Side-chain replacements in an antibody Fv modelled against a HicB antitoxin

A lone tryptophan marked the binding site on the target, a bacterial HicB family antitoxin of a type II toxin-antitoxin system. It lay in a helix that formed the site together with neighbouring strands and loops. All structures and effects on binding described here were computed, and none was measured.

Target sequence: MEYKGFVAQIDYDADVDSFCGCVVNMSSPVTFYGKTTAELRQEFARSVDIWFEVCRERGIEPEKPYSGRLTVRMTPEIHRMIAAAAAVSGKSLNTWAVDALKDSATHV

Starting Fv: VH: QVQLVQSGAEVKKPGSSVKVSCKASGYTFTYYYMHWVRQAPGQGLEWIGVIIPSNDFTAYNQKFKGRATITADKSTSTAYMELSSLRSEDTAVYYCARNGPFGGGPVLDSAVWGQGTLVTVSS VL: QIQLTQSPSSLSASVGDRVTITCSASSSVGWLYWYQQKPGKAPKAWIYKASNLESGVPSRFSGSGSGTDYTLTISSLQPEDFATYYCQQHYRYPYTFGGGTKVEIK

Predicted complex (target, then binder):
């Protein structure tokens, strides 16, 4: 579920018999609830719009939405190398790559 | 100034109902969820439920489902919590609370609590 | 439903003591929140997102942790710090609180 570049993941929450959405491309977890997909979509849009309005009222620069998707191009040789490294580590390729990127980014 | 002002203390008999009001001022009522929390004397805090004032969505702690009813009146910026079939263990201070904007937790200076409403249930 | 276990449930301490309160969640909560409550008053938001102090909270308070294990620390206890402290999660309904930690004068 997407709105203005923000992405929400939707799960059923049996404890309150409702659907829970969590915005996944913000720096903090943001949750919203609804009983139907229409209610969820409406509450998601409201949550994003209100966040921008509250930021404006408080003089805070709103956070930019990052998709969390990145495409990289590499040689087949490098692709085989990272696939092998992930397999040895017991991780999926994506998980291994994210961990490596995260480690490299924290050493800048 | 952001305020949540609750109705006064009440004394009730077992089996009756109570309805506590919470009037909000100083902010856009529909931008924040309204939560209800209670605290029995000498005890900890217990979440009752929430309302989204813009669309009247409610969610309840399972412990209170069937007995608690949370409503809101956008025209008066007032939330209500009604608890039915009262028992002596429902004796508590009942609070309304605003957390963060939309469904988020508190951020800097966003959390606001009402003064509390003592509800005493005795025979 | 996410259970929060606070420890200790109470403690007695002297002015100037270092105090540490722990909160353990039964599953990951994203962020943990702390409240201070004095007798006869509503809880006050104290620490948000595990480690950020609310306005007016003295710098002797700190919070840390992630995932399931969180702490609140007072580096040098002052007379106005005697209160009950509660942790809370805002990750999933029902929102839940820790049992509280009462900090008393020795």

Residues were numbered sequentially along each chain, and those of the antibody are labelled heavy or light. Each variant was built on and compared with the working design, the best obtained up to that point.

(1) Light Lys49Ser replaced a CDR-L2 lysine that hydrogen-bonded to target Ser28. Predicted binding was unchanged, and the lysine stayed. The shorter serine made no lasting contact, suggesting that this bond contributed little.

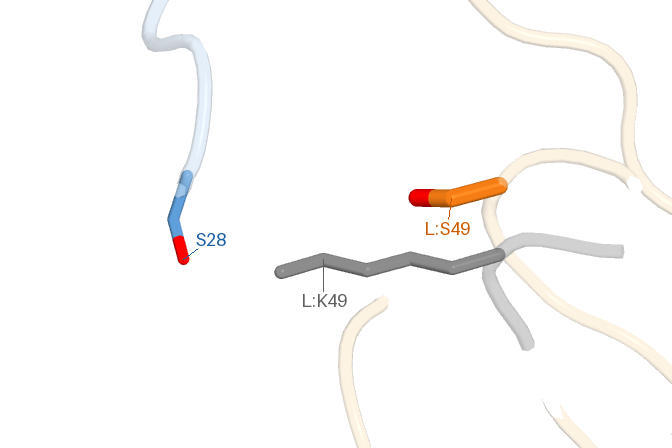
Light Lys49Ser beside target Ser28, with the old side chain in gray, the new one in orange and the target in blue. The close-ups each come from a single predicted structure, whose polar contacts are dashed; some don't hold up in repeat predictions, and the text doesn't count them.

(2) Light Tyr93Arg changed a CDR-L3 tyrosine that lay against target Val16 and Tyr33 and made a backbone hydrogen bond to the latter. The variant ranked worse and was dropped. It could not be placed reliably on the target, so lost aromatic packing was only a possible cause.

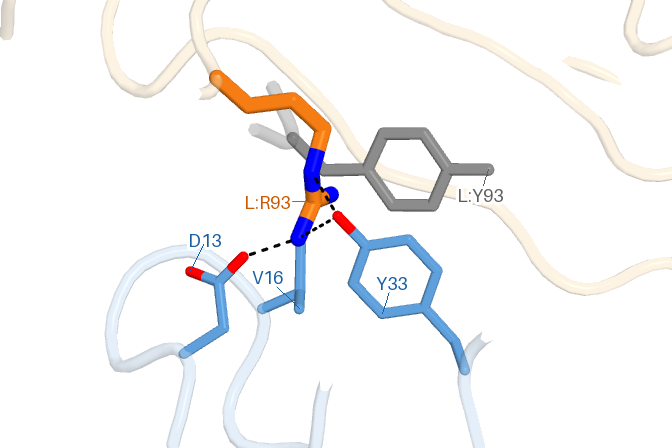
Light Tyr93Arg with target Asp13, Val16 and Tyr33.

(3) Light Arg92Tyr replaced a CDR-L3 arginine that formed a salt bridge with target Asp11 and touched target Cys20. The ranking held level, and arginine was retained. Tyrosine only grazed target Gln9 and Asp11, but the antibody shifted, and new packing on target Phe32 and Cys20 may have offset the losses.

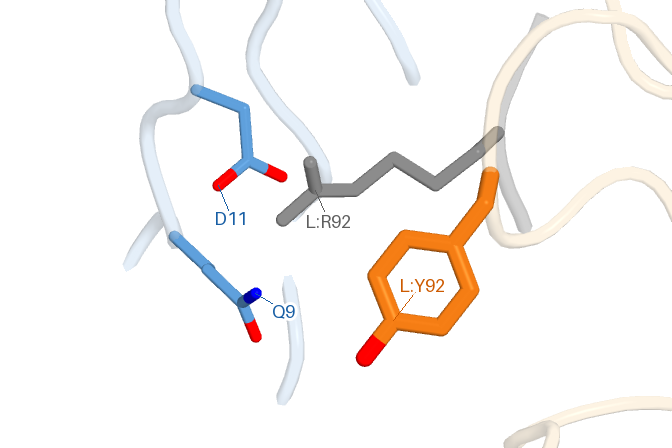
Light Arg92Tyr near target Gln9 and Asp11, with the old binder superimposed on the new pose.

(4) Heavy Tyr31Gly removed a CDR-H1 ring that rested on target Ile50 and Glu53. Predicted binding remained about the same, and the variant was set aside. Glycine scarcely reached target Arg46 and Ile50, so the ring appeared dispensable in this design.

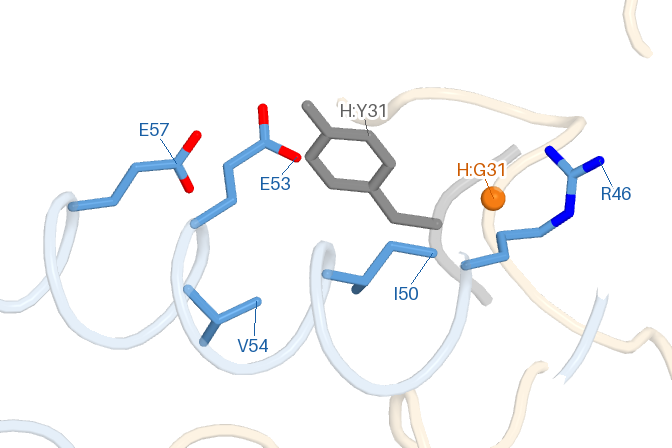
Heavy Tyr31Gly with target Arg46, Ile50 and Glu53.

(5) Light Tyr93Asn put a small amide in place of the ring against target Val16 and Tyr33. Predicted binding was reduced, so tyrosine stayed. No trustworthy pose emerged, although the result again suggested a role for the ring.

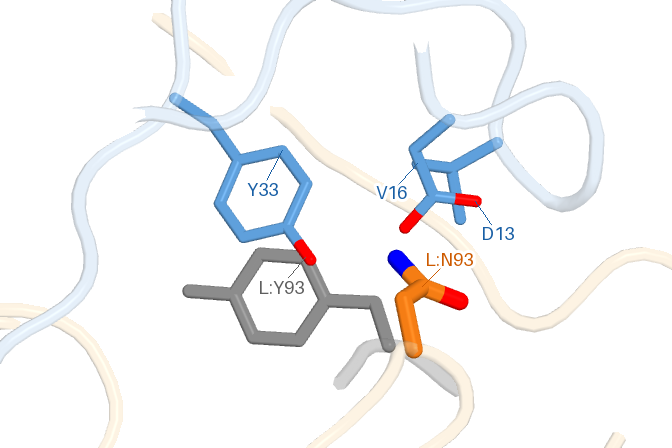
Light Tyr93Asn superimposed on the earlier pose, with target Asp13, Val16 and Tyr33.

(6) Heavy Tyr33Thr + heavy Phe102Asp + light Tyr93Lys altered three loops. Heavy Tyr33 had skimmed target residues 31 to 33 and Glu43, heavy Phe102 had contacted target Ser47 and Ile50, and light Tyr93 had covered target Val16 and Tyr33. The combination ranked about the same and was not kept. Threonine made no stable contact, whereas aspartate still met target Ile50 and lysine met target Tyr33. New contacts, including a hydrogen bond from heavy Tyr32 to target Arg58, may have compensated, but individual effects could not be separated.

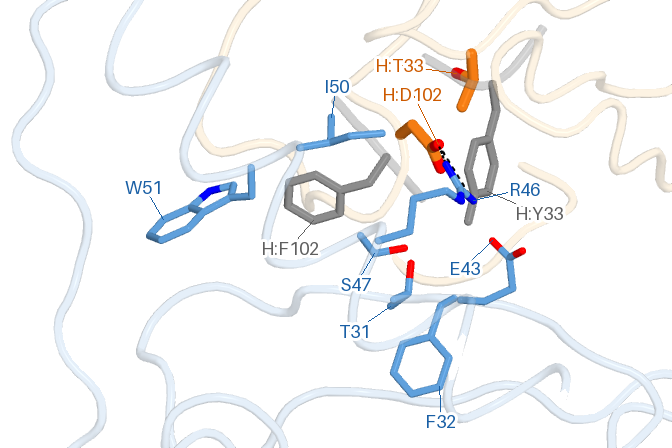
Heavy Tyr33Thr + heavy Phe102Asp with target Thr31, Phe32, Glu43, Ser47 and Ile50.

(7) Heavy Phe57Trp enlarged a CDR-H2 ring that touched target Ser18, Tyr33, Gly34 and Lys35. Predicted binding improved, and this became the working design. Tryptophan's packing narrowed to target Tyr33, while light Trp31 gained contact with target Ser28. The broader indole plausibly made a better partner for the target's aromatic ring.

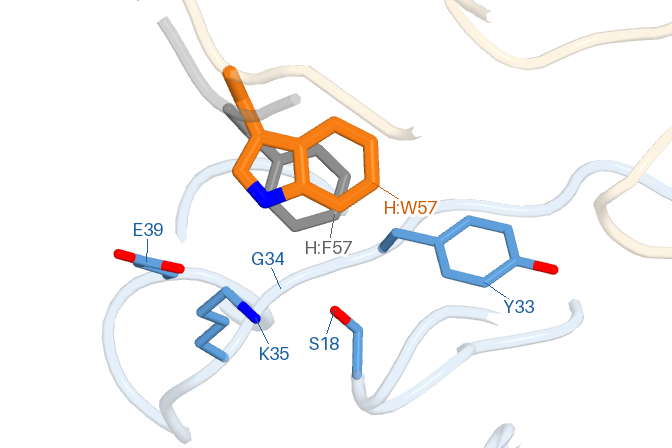
Heavy Phe57Trp with target Ser18, Tyr33, Gly34 and Lys35.

(8) Heavy Tyr31Asn exchanged the ring on target Ile50 and Glu53 for an amide. It ranked worse and was discarded. Asparagine kept only the contact with target Ile50. Since glycine had been tolerated, a polar group beside this hydrophobic residue seemed a likelier cause than the missing ring.

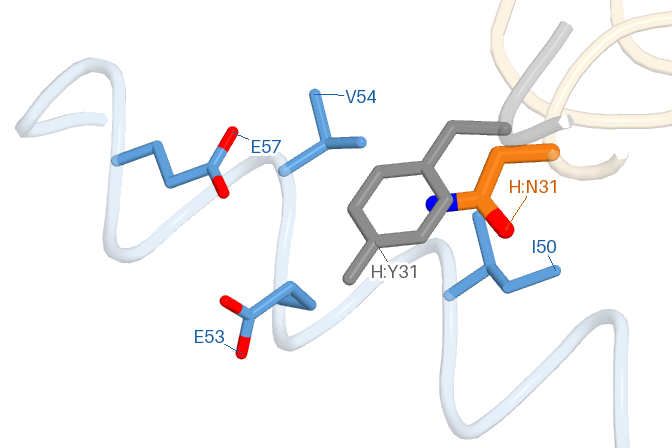
Heavy Tyr31Asn with target Ile50, Glu53, Val54 and Glu57.

(9) Heavy Leu108Trp changed a CDR-H3 residue whose backbone hydrogen-bonded to target Arg58. Predicted binding was unchanged, and leucine remained. Tryptophan spread over target Trp51, Val54, Cys55 and Ile60, a hydrophobic gain perhaps cancelled by loss of the backbone bond.

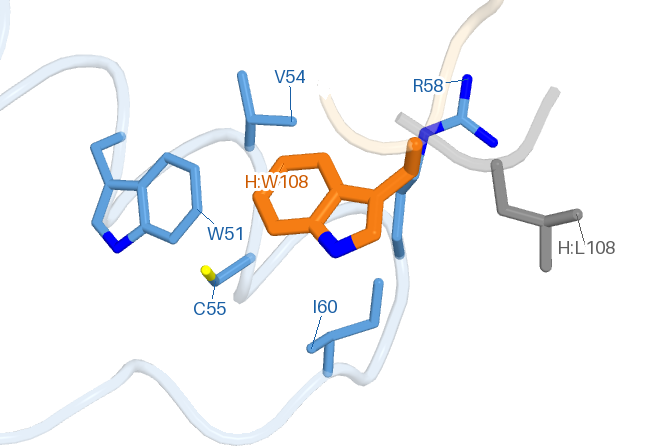
Heavy Leu108Trp with target Trp51, Val54, Cys55, Arg58 and Ile60.

(10) Heavy Thr30Tyr replaced a CDR-H1 threonine with a backbone hydrogen bond to target Arg46. The variant ranked level with the working design and was not adopted. Tyrosine merely brushed target Arg46 and Ile50, implying that the bond had mattered little.

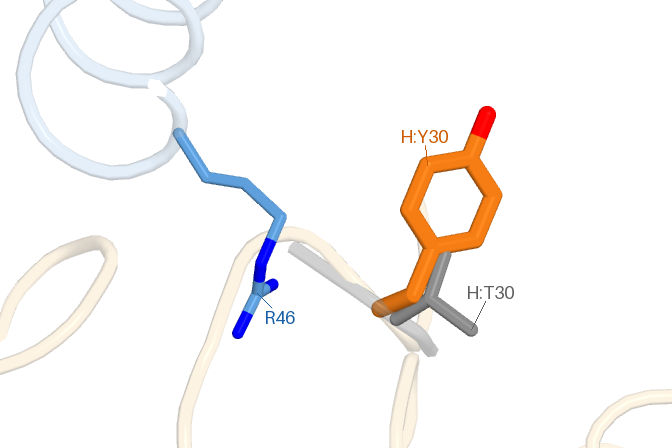
Heavy Thr30Tyr beside target Arg46.

(11) Light Pro94Arg replaced a CDR-L3 proline lying against target Asp15. It ranked better and was carried forward. Arginine formed a salt bridge with that aspartate, and its charge probably suited the acidic loop. Heavy Tyr33 and Ile52 also gained packing against target Tyr33.

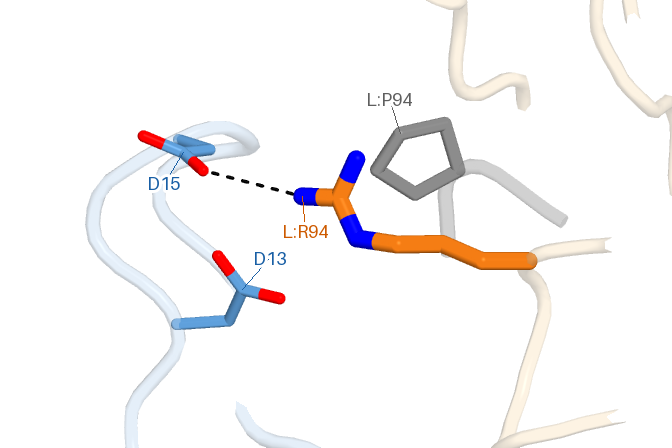
Light Pro94Arg with target Asp13 and Asp15.

(12) Heavy Asn99Glu + heavy Val107Gly + heavy Leu108Pro altered CDR-H3. The asparagine had lacked a stable contact, the valine had grazed target Arg58, and the leucine backbone had hydrogen-bonded to it. Predicted binding improved, and all three entered the working design. Glutamate made no stable contact, glycine skimmed target Arg58 and Ile60, and proline preserved the bond. Nearby heavy Pro106 now settled onto target Val54, Cys55 and Ile60, suggesting a reshaped loop, though no single replacement could be credited.

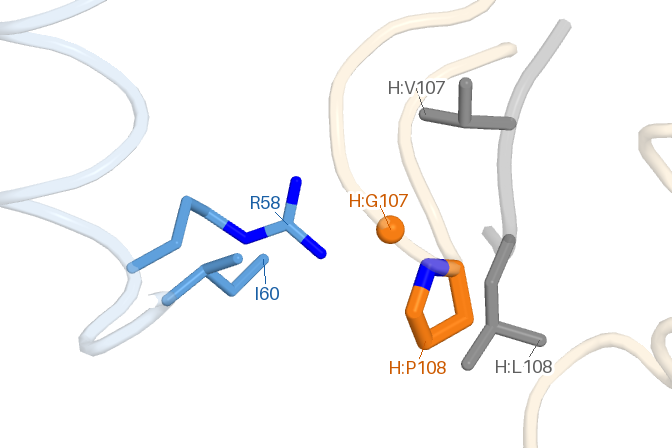
Heavy Val107Gly + heavy Leu108Pro with target Arg58 and Ile60.

(13) Heavy Thr30Gln + heavy Tyr31Leu + light Arg92Phe changed both chains. The threonine had brushed target Arg46 and Ile50, and the tyrosine had covered target Ile50, Glu53 and Val54. The arginine had paired with target Asp11 and touched target Cys20 and Tyr33. Predicted binding was greatly reduced, and the set was rejected. Glutamine lost contact, leucine kept the tyrosine's partners, and phenylalanine lay on target Cys20, Cys22, Thr31 and Tyr33. The lost salt bridge may have contributed, but light Arg92Tyr had been tolerated earlier, leaving the cause unresolved.

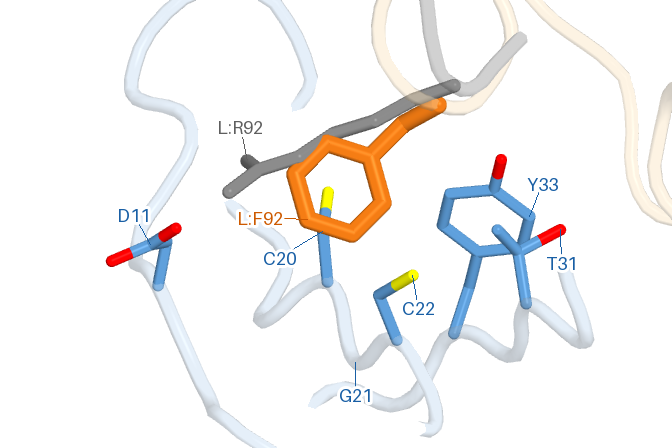
Light Arg92Phe with target Asp11, Cys20, Cys22, Thr31 and Tyr33.

(14) Heavy Tyr32Pro replaced a CDR-H1 ring resting on target Val54. The variant ranked worse, so tyrosine stayed. Proline made no lasting contact, and hydrogen bonds to target Ser28, Thr31 and Arg58 disappeared elsewhere. Its constrained backbone may have disturbed how the antibody sat.

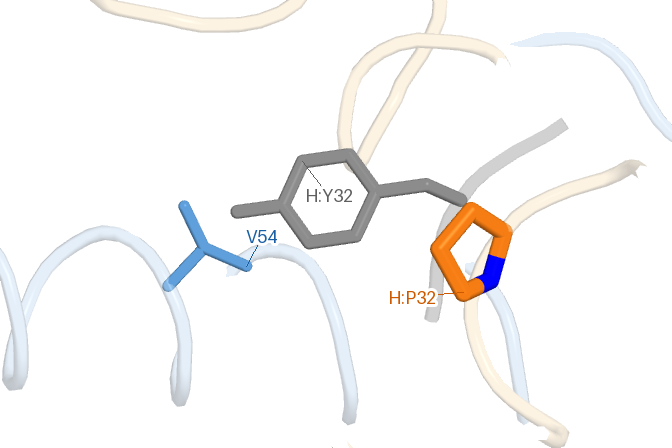
Heavy Tyr32Pro beside target Val54.

(15) Light Arg94Lys exchanged the arginine paired with target Asp15 for another basic residue. Predicted binding was unchanged, and arginine was kept. Lysine formed the same salt bridge, suggesting that charge mattered more than the group carrying it.

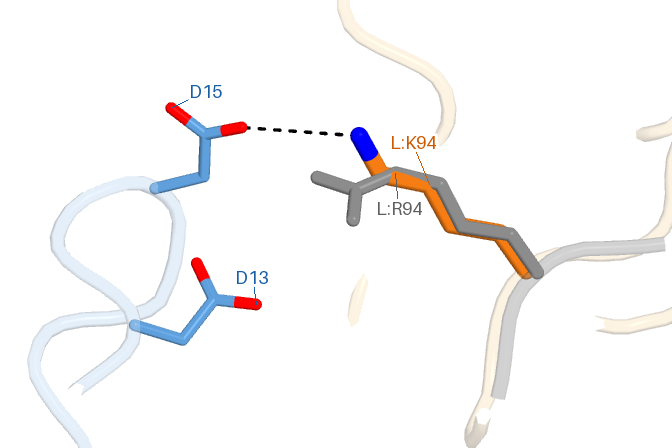
Light Arg94Lys with target Asp13 and Asp15.

(16) Heavy Tyr33Glu replaced a CDR-H1 tyrosine that by then hydrogen-bonded to target Thr31 and leaned on target Tyr33. The variant ranked better and became the working design. Glutamate had no stable contact to explain this. The benefit may have been indirect, as heavy Lys65 and light Arg92 gained salt bridges with target Asp15 and Asp13, respectively, and heavy Pro101 reached target Ile50.

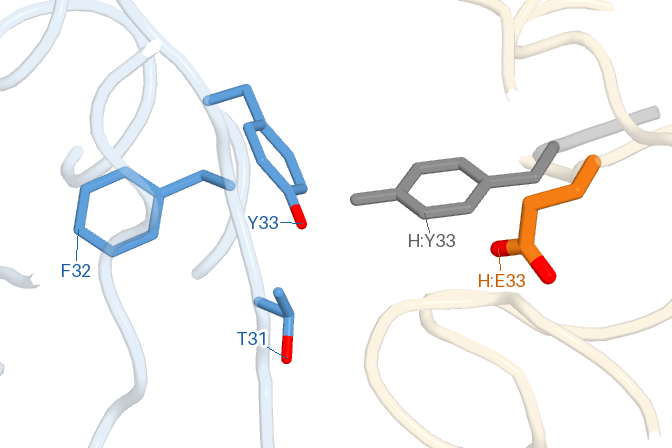
Heavy Tyr33Glu with target Thr31, Phe32 and Tyr33.

(17) Light Arg94Pro restored the starting residue where arginine now paired with target Asp13 and Asp15 and hydrogen-bonded to target Tyr33. Predicted binding was reduced, and arginine was retained. Proline hardly reached target Asp15, and heavy Lys65 also lost its bonds to that residue, supporting a preference for positive charge here.

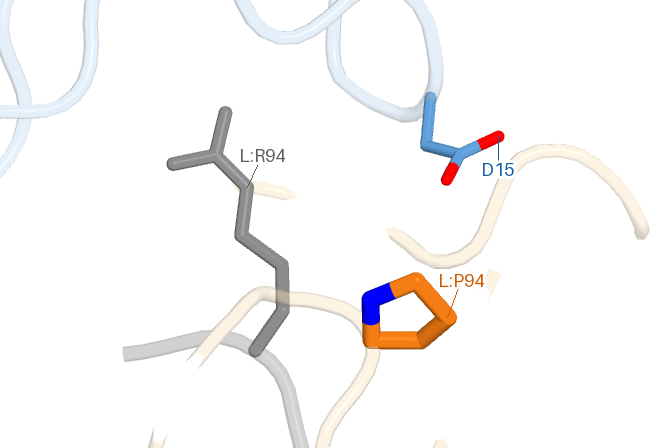
Light Arg94Pro beside target Asp15, with the old binder superimposed on the new pose.

The best design overall was variant 16, carrying heavy Tyr33Glu + Phe57Trp + Asn99Glu + Val107Gly + Leu108Pro together with light Pro94Arg. It ranked far better than the start, and its interface was predicted with moderate confidence.

Final Fv: VH: QVQLVQSGAEVKKPGSSVKVSCKASGYTFTYYEMHWVRQAPGQGLEWIGVIIPSNDWTAYNQKFKGRATITADKSTSTAYMELSSLRSEDTAVYYCAREGPFGGGPGPDSAVWGQGTLVTVSS VL: QIQLTQSPSSLSASVGDRVTITCSASSSVGWLYWYQQKPGKAPKAWIYKASNLESGVPSRFSGSGSGTDYTLTISSLQPEDFATYYCQQHYRYRYTFGGGTKVEIK

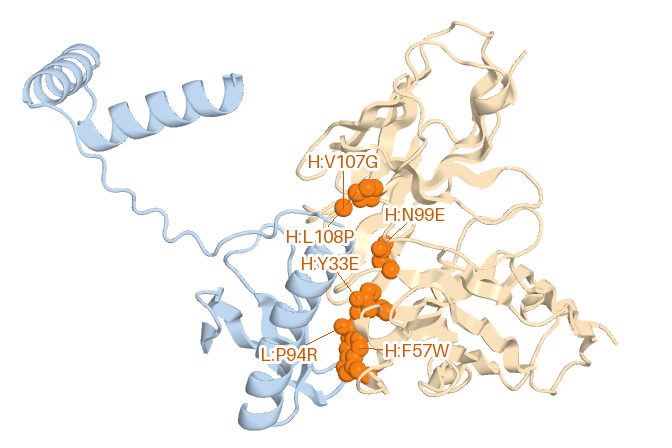
The final complex, with the target in pale blue, the binder in pale orange and side chains differing from the start as orange spheres.

The predictions favored positive charge facing target Asp11, Asp13 and Asp15, supplied by light Arg92, heavy Lys65 and, most clearly, arginine or lysine at light 94. Around target Tyr33 they favored aromatic rings, namely tryptophan at heavy 57 and tyrosine at light 93. The hydrophobic helix face around target Trp51 was covered by the nonpolar rings of heavy Pro101, Phe102 and Pro106, with heavy Tyr31 and Tyr32 alongside and the backbone of heavy 108 bonded to target Arg58.

More direct contact did not always help: tryptophan at heavy 108 brought no predicted gain, and glutamate at heavy 33 outranked a tyrosine that touched the target. The predictions disfavored proline at heavy 32 or light 94, asparagine at heavy 31, arginine or asparagine at light 93, and the combination heavy Thr30Gln + heavy Tyr31Leu + light Arg92Phe.